The target was an SRPBCC family protein from Micrococcus.

Target sequence: MSTDQTPADITPPTHEILPLVTLAVEHVFDTLTRQPVFEPTVLAVTDEGRQGMWTLPDLVPERAAGAVGEIQPMPERAVAVFDGEIQTPQGPRPAVVVEAFDAAAVTSTRLVFRYVPGIPGTDMTGRIEGEPILVANGHNPLFGQVRD

Starting minibinder sequence: MKSSVFDLIEFLKEKGFKDIEPFEYRRKGDRLRWRIEFSYDRDGKEVWFFLEFPPDYEFSFDFIKRFVRL

Modelled complex:
Amino acid sequence: MSTDQTPADITPPTHEILPLVTLAVEHVFDTLTRQPVFEPTVLAVTDEGRQGMWTLPDLVPERAAGAVGEIQPMPERAVAVFDGEIQTPQGPRPAVVVEAFDAAAVTSTRLVFRYVPGIPGTDMTGRIEGEPILVANGHNPLFGQVRD
Amino acid sequence: MKSSVFDLIEFLKEKGFKDIEPFEYRRKGDRLRWRIEFSYDRDGKEVWFFLEFPPDYEFSFDFIKRFVRL
Repeated sequence: MSTDQTPADITPPTHEILPLVTLAVEHVFDTLTRQPVFEPTVLAVTDEGRQGMWTLPDLVPERAAGAVGEIQPMPERAVAVFDGEIQTPQGPRPAVVVEAFDAAAVTSTRLVFRYVPGIPGTDMTGRIEGEPILVANGHNPLFGQVRD
Repeated sequence: MKSSVFDLIEFLKEKGFKDIEPFEYRRKGDRLRWRIEFSYDRDGKEVWFFLEFPPDYEFSFDFIKRFVRL
């Protein structure tokens, strides 16, 4: 039984976007086994048979909605993914930040996945530590748009 | 460093992808980028893919397999 003890009423991402979210997080861990830096990345899919990946080195989470809104043709689902940190009482901890955008949802959802880093140059990849954290809802440029 | 655009193209050919169009361009500020466009026929419909990345980007072919199956 779920309780109302959480302090925020944050709408979770749609079920349909979860495979894309999972792929984005695993892409971060996979990339970091070979490179020291993960460049911000957008993944998008359309119902019209087009799928894309963009590496956007200057993207920050606050501009993810703008970047997604400029994609043509407009996607049905998109994620922007970042390698970053979350502040904890014990100091900053590594975390993957995902901004999830689904045309079926009114708002976007920001998810944070704390992780244990892998060991560079080995087969030890990063792994998620604990439950994902729902952090915020935001502007979703995909909602309410007519798609041909 | 490890995987090249050439290796990615060969992988795509081996897996039956079509219309593989690699090209490079420089972003403003002299950042070189690769873009690879390719397609696959699925149930009589052509599905198009593109990847845009820096030249030293290293691919996991497991990632590519999962990306194209979305």

All structures and outcomes described here were predicted by computation and assessed at the modelled interface, rather than measured.

## Design 1: Glu52Asn

Swapping binder Glu52 for Asn in the third strand was predicted to be neutral. Both residues paired through their backbones with target Met53 and Thr55 and lay against Trp54. Asn added a hydrogen bond to the Met53 backbone, while binder Phe50 lost contact with Trp54. The starting sequence remained the current lead.

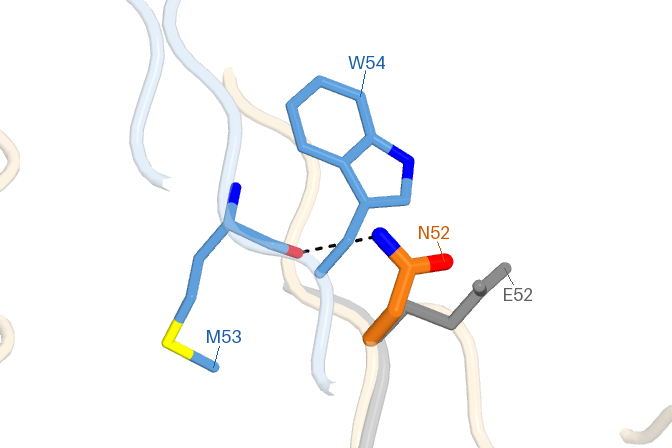
Glu52Asn beside target Met53 and Trp54, with the old side chain gray, the new one orange and target residues blue. Here and below, any dashes link polar atoms that lie close in one sampled model; the description keeps to bonds found in a majority of the models.

## Design 2: Phe49Gln

Phe49Gln, in the same binder strand, was predicted to be severely deleterious. The ring had rested against target Gln51, and with a polar amide in its place the complex could not be modelled reliably.

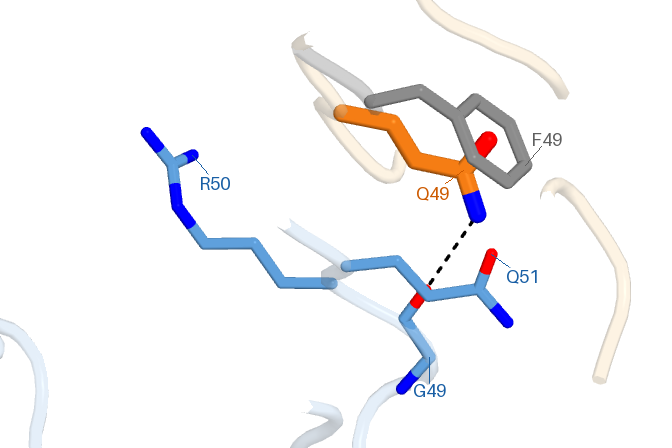
Phe49Gln near target Gly49, Arg50 and Gln51.

## Design 3: Asp56Val

The binder loop swap Asp56Val was predicted to be tolerated, though it was not retained. Asp had only grazed target Gln35 and Val made no consistent contact, so little seemed to depend on this side chain.

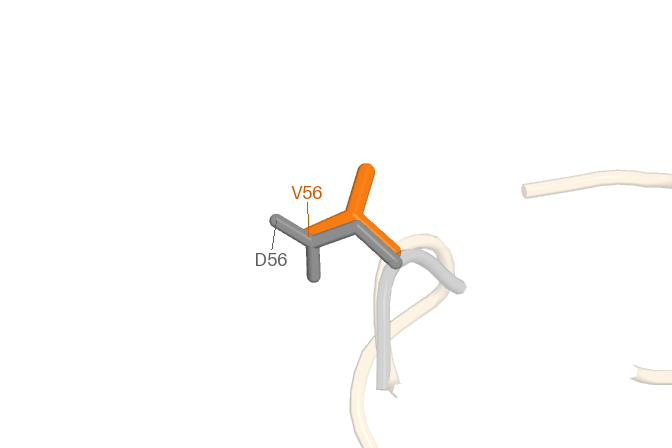
Asp56Val, with no target residue close enough to be drawn.

## Design 4: Phe49Lys

Lys in place of binder Phe49 was predicted to be highly damaging. As with Gln, no dependable binding arrangement emerged, suggesting that a flexible, polar side chain could not replace the ring against target Gln51.

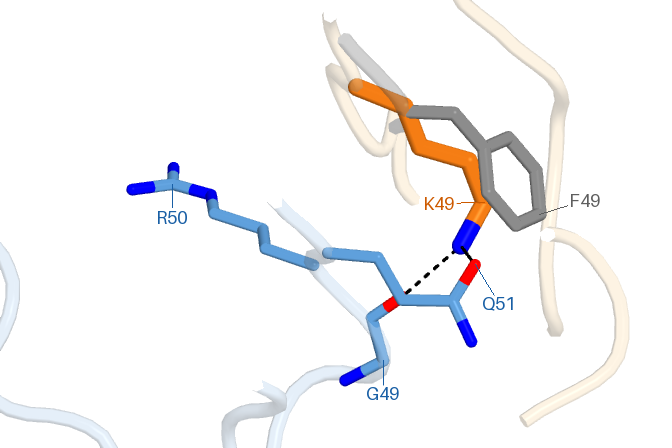
Phe49Lys near target Gly49, Arg50 and Gln51.

## Design 5: Phe67Tyr

Phe67Tyr, in the binder's second helix, was predicted to be deleterious. Phe had nestled among target Leu23, Leu43, Gln51, Gly52 and Met53. The variant's placement was uncertain, but this largely nonpolar site may have had little room for a hydroxyl.

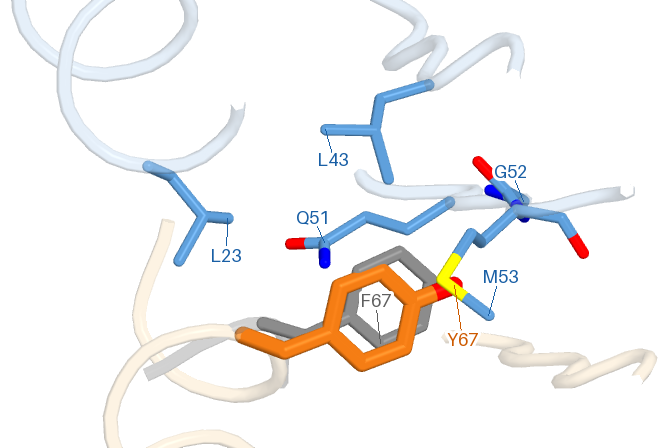
Phe67Tyr among target Leu23, Leu43, Gln51, Gly52 and Met53.

## Design 6: Phe49Gln and Glu52Val

Together, the binder swaps Phe49Gln and Glu52Val were predicted to be damaging. The model could not establish whether contacts with target Gln51 and Trp54 survived. Phe49Gln had been harmful alone, making it the likelier cause.

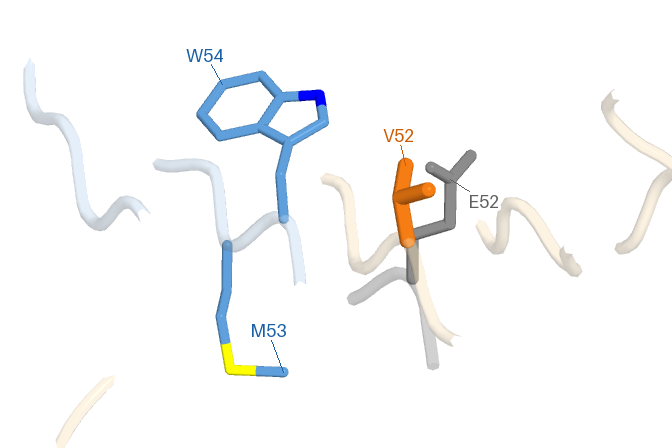
Glu52Val beside target Met53 and Trp54.

## Design 7: Glu46Tyr and Phe50Ala

Combining Glu46Tyr with Phe50Ala in the binder was predicted to be neutral, leaving the lead unchanged. Position 46 stayed peripheral. Ala50 gave up the ring's packing against target Gln51, Gly52 and Trp54, and binder Arg33 lost its bonds to target Glu39 and Thr55. Backbone pairing with target Gln51 and Met53 persisted and may have mattered more.

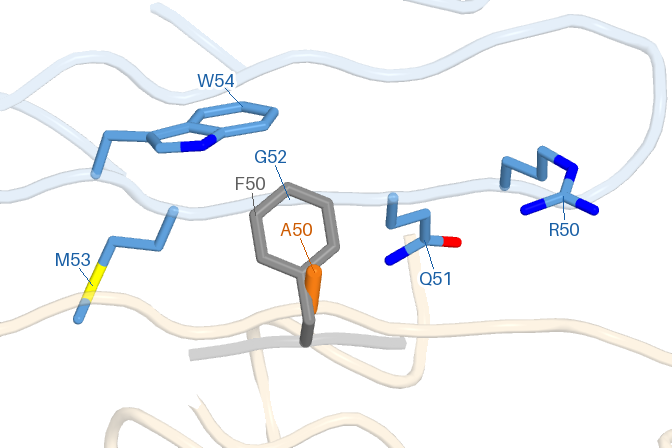
Phe50Ala along target Gln51, Gly52, Met53 and Trp54.

## Design 8: Ser60Ala and Phe63Ile

The binder pair Ser60Ala and Phe63Ile was predicted to be strongly deleterious, and yielded no trustworthy complex. Ser60 had only skirted target Asp30 and Arg34, whereas helical Phe63 had pressed against Leu23, His27 and Met53. Losing the ring was the more plausible cause, although neither swap was tested alone.

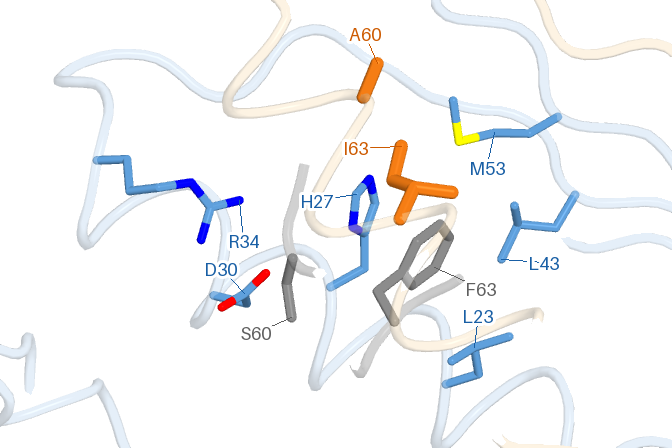
Phe63Ile and Ser60Ala, overlaid on the earlier design's pose, near target Leu23, His27, Asp30, Arg34 and Met53.

## Design 9: Phe67Val

Shrinking binder Phe67 to Val was predicted to be severely damaging. The binder's position became uncertain, perhaps because Val, short and poorly suited to helices, could not span target Leu23, Leu43 and Met53. With the Tyr result, this suggested a site closely matched to Phe.

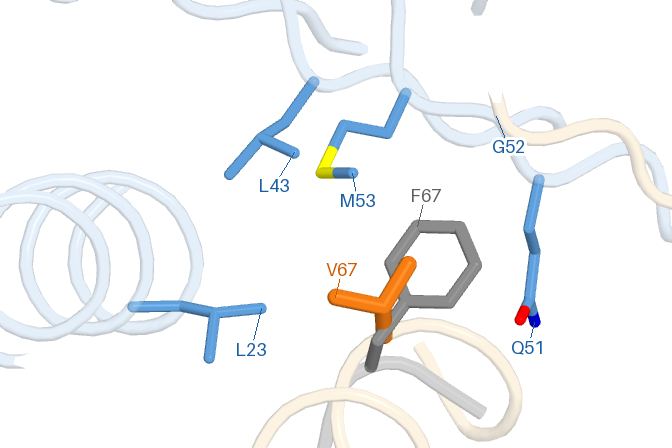
Phe67Val among target Leu23, Leu43, Gln51, Gly52 and Met53.

## Design 10: Tyr57Gln

Tyr57Gln, in a binder loop, was predicted to be beneficial and became the current lead. Tyr had hydrogen-bonded to target His27; Gln bonded to Thr31 instead, and binder Phe59 settled against target His27 and Met53. That packing may have outweighed the backbone hydrogen bonds lost from binder Glu52 and Glu58.

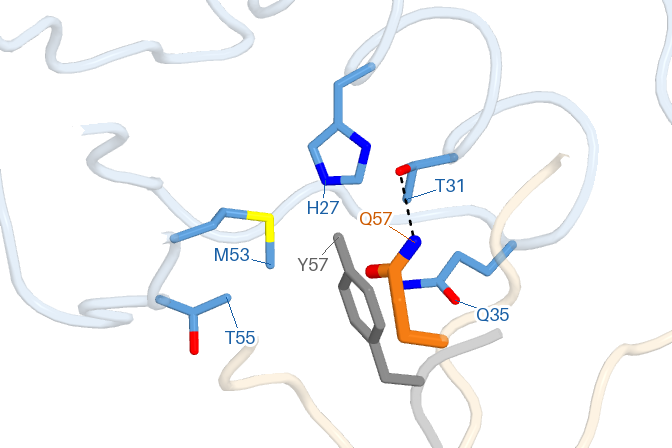
Tyr57Gln near target His27, Thr31, Met53 and Thr55.

## Design 11: Phe50Leu

Leu at binder position 50 was predicted to be advantageous and was carried forward. It preserved the backbone pairing and contact with target Trp54, releasing Gly52. Binder Arg33 and Gln57 gained hydrogen bonds to target Thr55, although the salt bridge to target Glu39 and some loop packing disappeared. A smaller nonpolar side chain possibly let the strands settle differently.

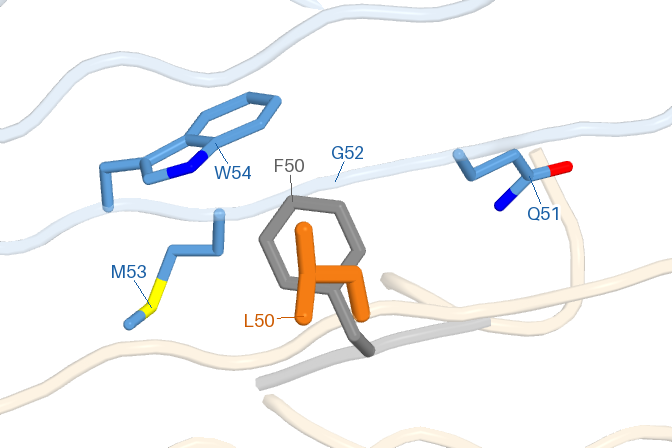
Phe50Leu along target Gln51, Gly52, Met53 and Trp54.

## Design 12: Phe49Trp and Glu58Arg

Introducing Phe49Trp and Glu58Arg into the binder was predicted to be highly deleterious. Trp still met target Gln51, but Arg58 lay against the similarly charged target Arg34. Despite some new packing elsewhere, binder Leu51 left target Met53, and the newly gained bonds to Thr55 vanished. Ring bulk, charge repulsion or both could have been responsible.

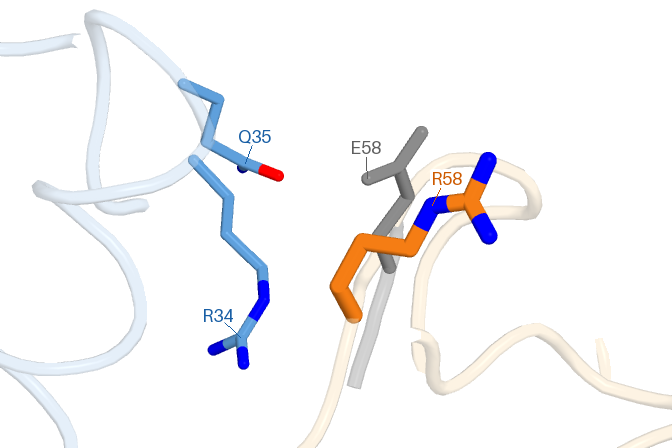
Glu58Arg near target Arg34 and Gln35.

## Design 13: Asp62Arg

Asp62Arg, in the binder's second helix, was predicted to be beneficial and supplied the next lead. Asp had no stable partner, whereas Arg formed a salt bridge with target Asp30. A long, positive side chain evidently suited the acidic helix face bearing target Glu26 and Asp30.

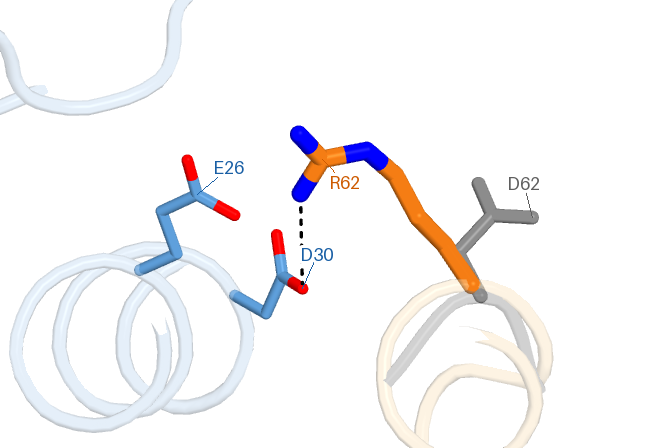
Asp62Arg facing target Glu26 and Asp30.

## Design 14: Trp48Thr

The binder strand swap Trp48Thr was predicted to be neutral and was set aside. Both residues held target Gly49 and Gln51 through backbone hydrogen bonds, which apparently did not require the large ring.

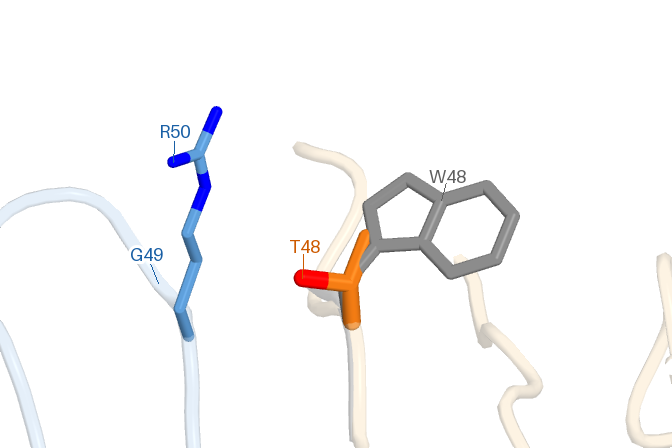
Trp48Thr near target Gly49 and Arg50.

## Design 15: Lys2Phe and Trp48Thr

Pairing Lys2Phe with Trp48Thr in the binder was predicted to be advantageous, and both entered the current lead. Thr48 kept its backbone pairing, and position 2 had no lasting target contact with either residue. Binder Met1, Asp56 and Phe59 gained contacts with target Arg34, Gln35 and His27, respectively, while Phe67 withdrew from target Leu23 and Leu43. Since Trp48Thr alone was neutral, Lys2Phe probably contributed indirectly, by a route the contacts left unclear.

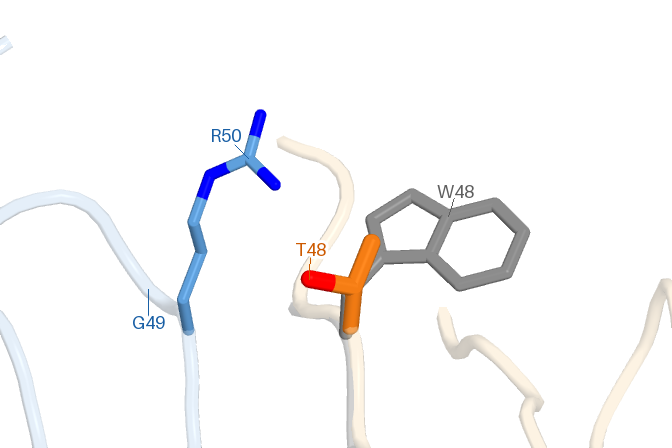
Trp48Thr near target Gly49 and Arg50.

## Design 16: Arg33Trp and Val47Gln

The binder strand swaps Arg33Trp and Val47Gln were jointly predicted to be beneficial, and both were kept. Trp33 replaced a hydrogen bond to the target Thr55 backbone with packing on Thr55 and Pro57, a plausible surface for a flat ring. Gln47 only brushed target Gly49, which Val had contacted more fully. Binder Arg62 gained a salt bridge to target Glu26, while other packing shifted. Neither swap could be credited individually.

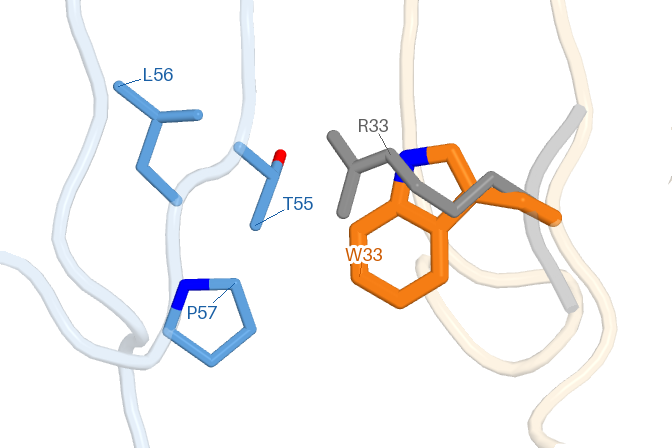
Arg33Trp against target Thr55, Leu56 and Pro57.

## Design 17: Glu46Tyr and Glu52Val

Glu46Tyr with Glu52Val was predicted to be tolerated, without displacing the current lead. Binder position 46 remained marginal, and Val52 reproduced the backbone pairing and contact with target Trp54. As with Asn earlier, the acidic group seemed dispensable.

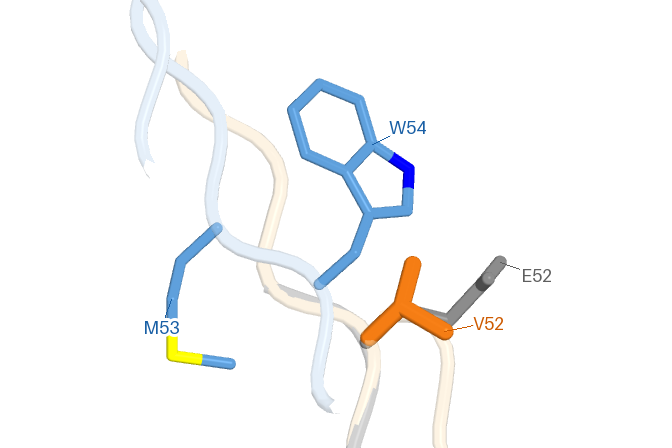
Glu52Val beside target Met53 and Trp54.

## Design 18: Leu51Ile

Leu51Ile, in the binder's third strand, was predicted to be damaging and was discarded. Both isomers touched target Met53. Binder Phe67 regained target Leu43, while Arg62 lost its packing on target Glu26. These small changes did not clearly explain the result, though Ile's branching may have fitted less well.

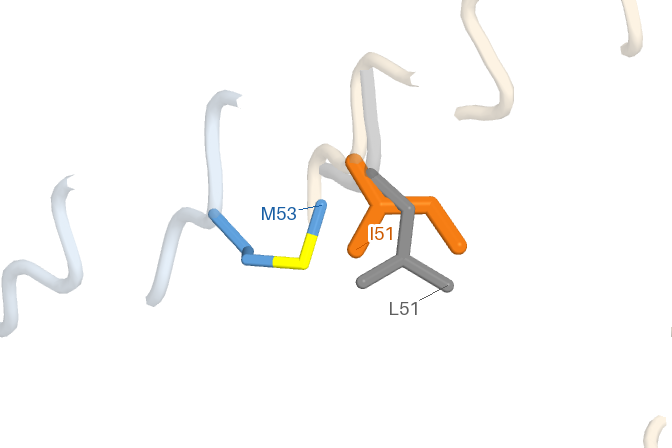
Leu51Ile beside target Met53.

## What the predictions favored

Design 16 was the best overall, with a confidently modelled interface and a large predicted improvement over the start. It carried Lys2Phe, Arg33Trp, Val47Gln, Trp48Thr, Phe50Leu, Tyr57Gln and Asp62Arg.

Final sequence: MFSSVFDLIEFLKEKGFKDIEPFEYRRKGDRLWWRIEFSYDRDGKEQTFLLEFPPDQEFSFRFIKRFVRL

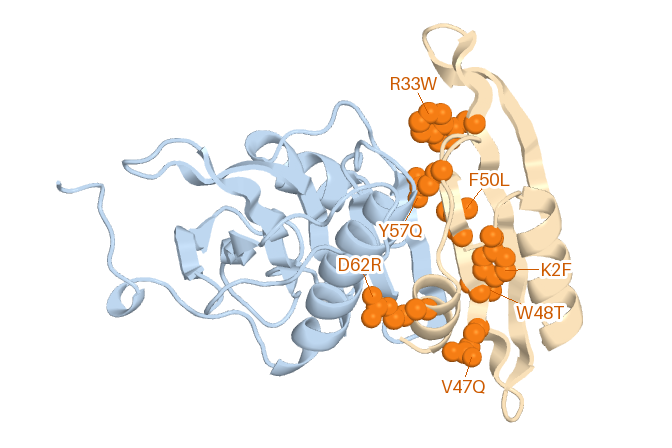
The final complex, with the target pale blue, the binder pale orange and side chains differing from the start as orange spheres.

The predictions favored a binder strand paired, through positions 48, 50 and 52, with the target backbone from Gly49 to Thr55. These side chains were fairly flexible in identity, with Leu preferred at 50. The intervening positions were stricter, favoring Phe49 against target Gln51 and Leu51 against Met53.

Beside this strand, binder Phe63, Phe67 and Leu70 covered the nonpolar patch around target Leu23 and Met53. Elsewhere, the models favored Arg62 facing target Glu26 and Asp30, and a polar Gln57 near target Thr55. Binder Trp33 over target Pro57 and Glu58 beside target Arg34 were supported only by paired swaps.

The predictions argued against polar replacements for binder Phe49, Tyr or Val at 67, and Ile at 51. More tentatively, they disfavored removing the ring at 63, enlarging the one at 49, or placing positive charge beside target Arg34.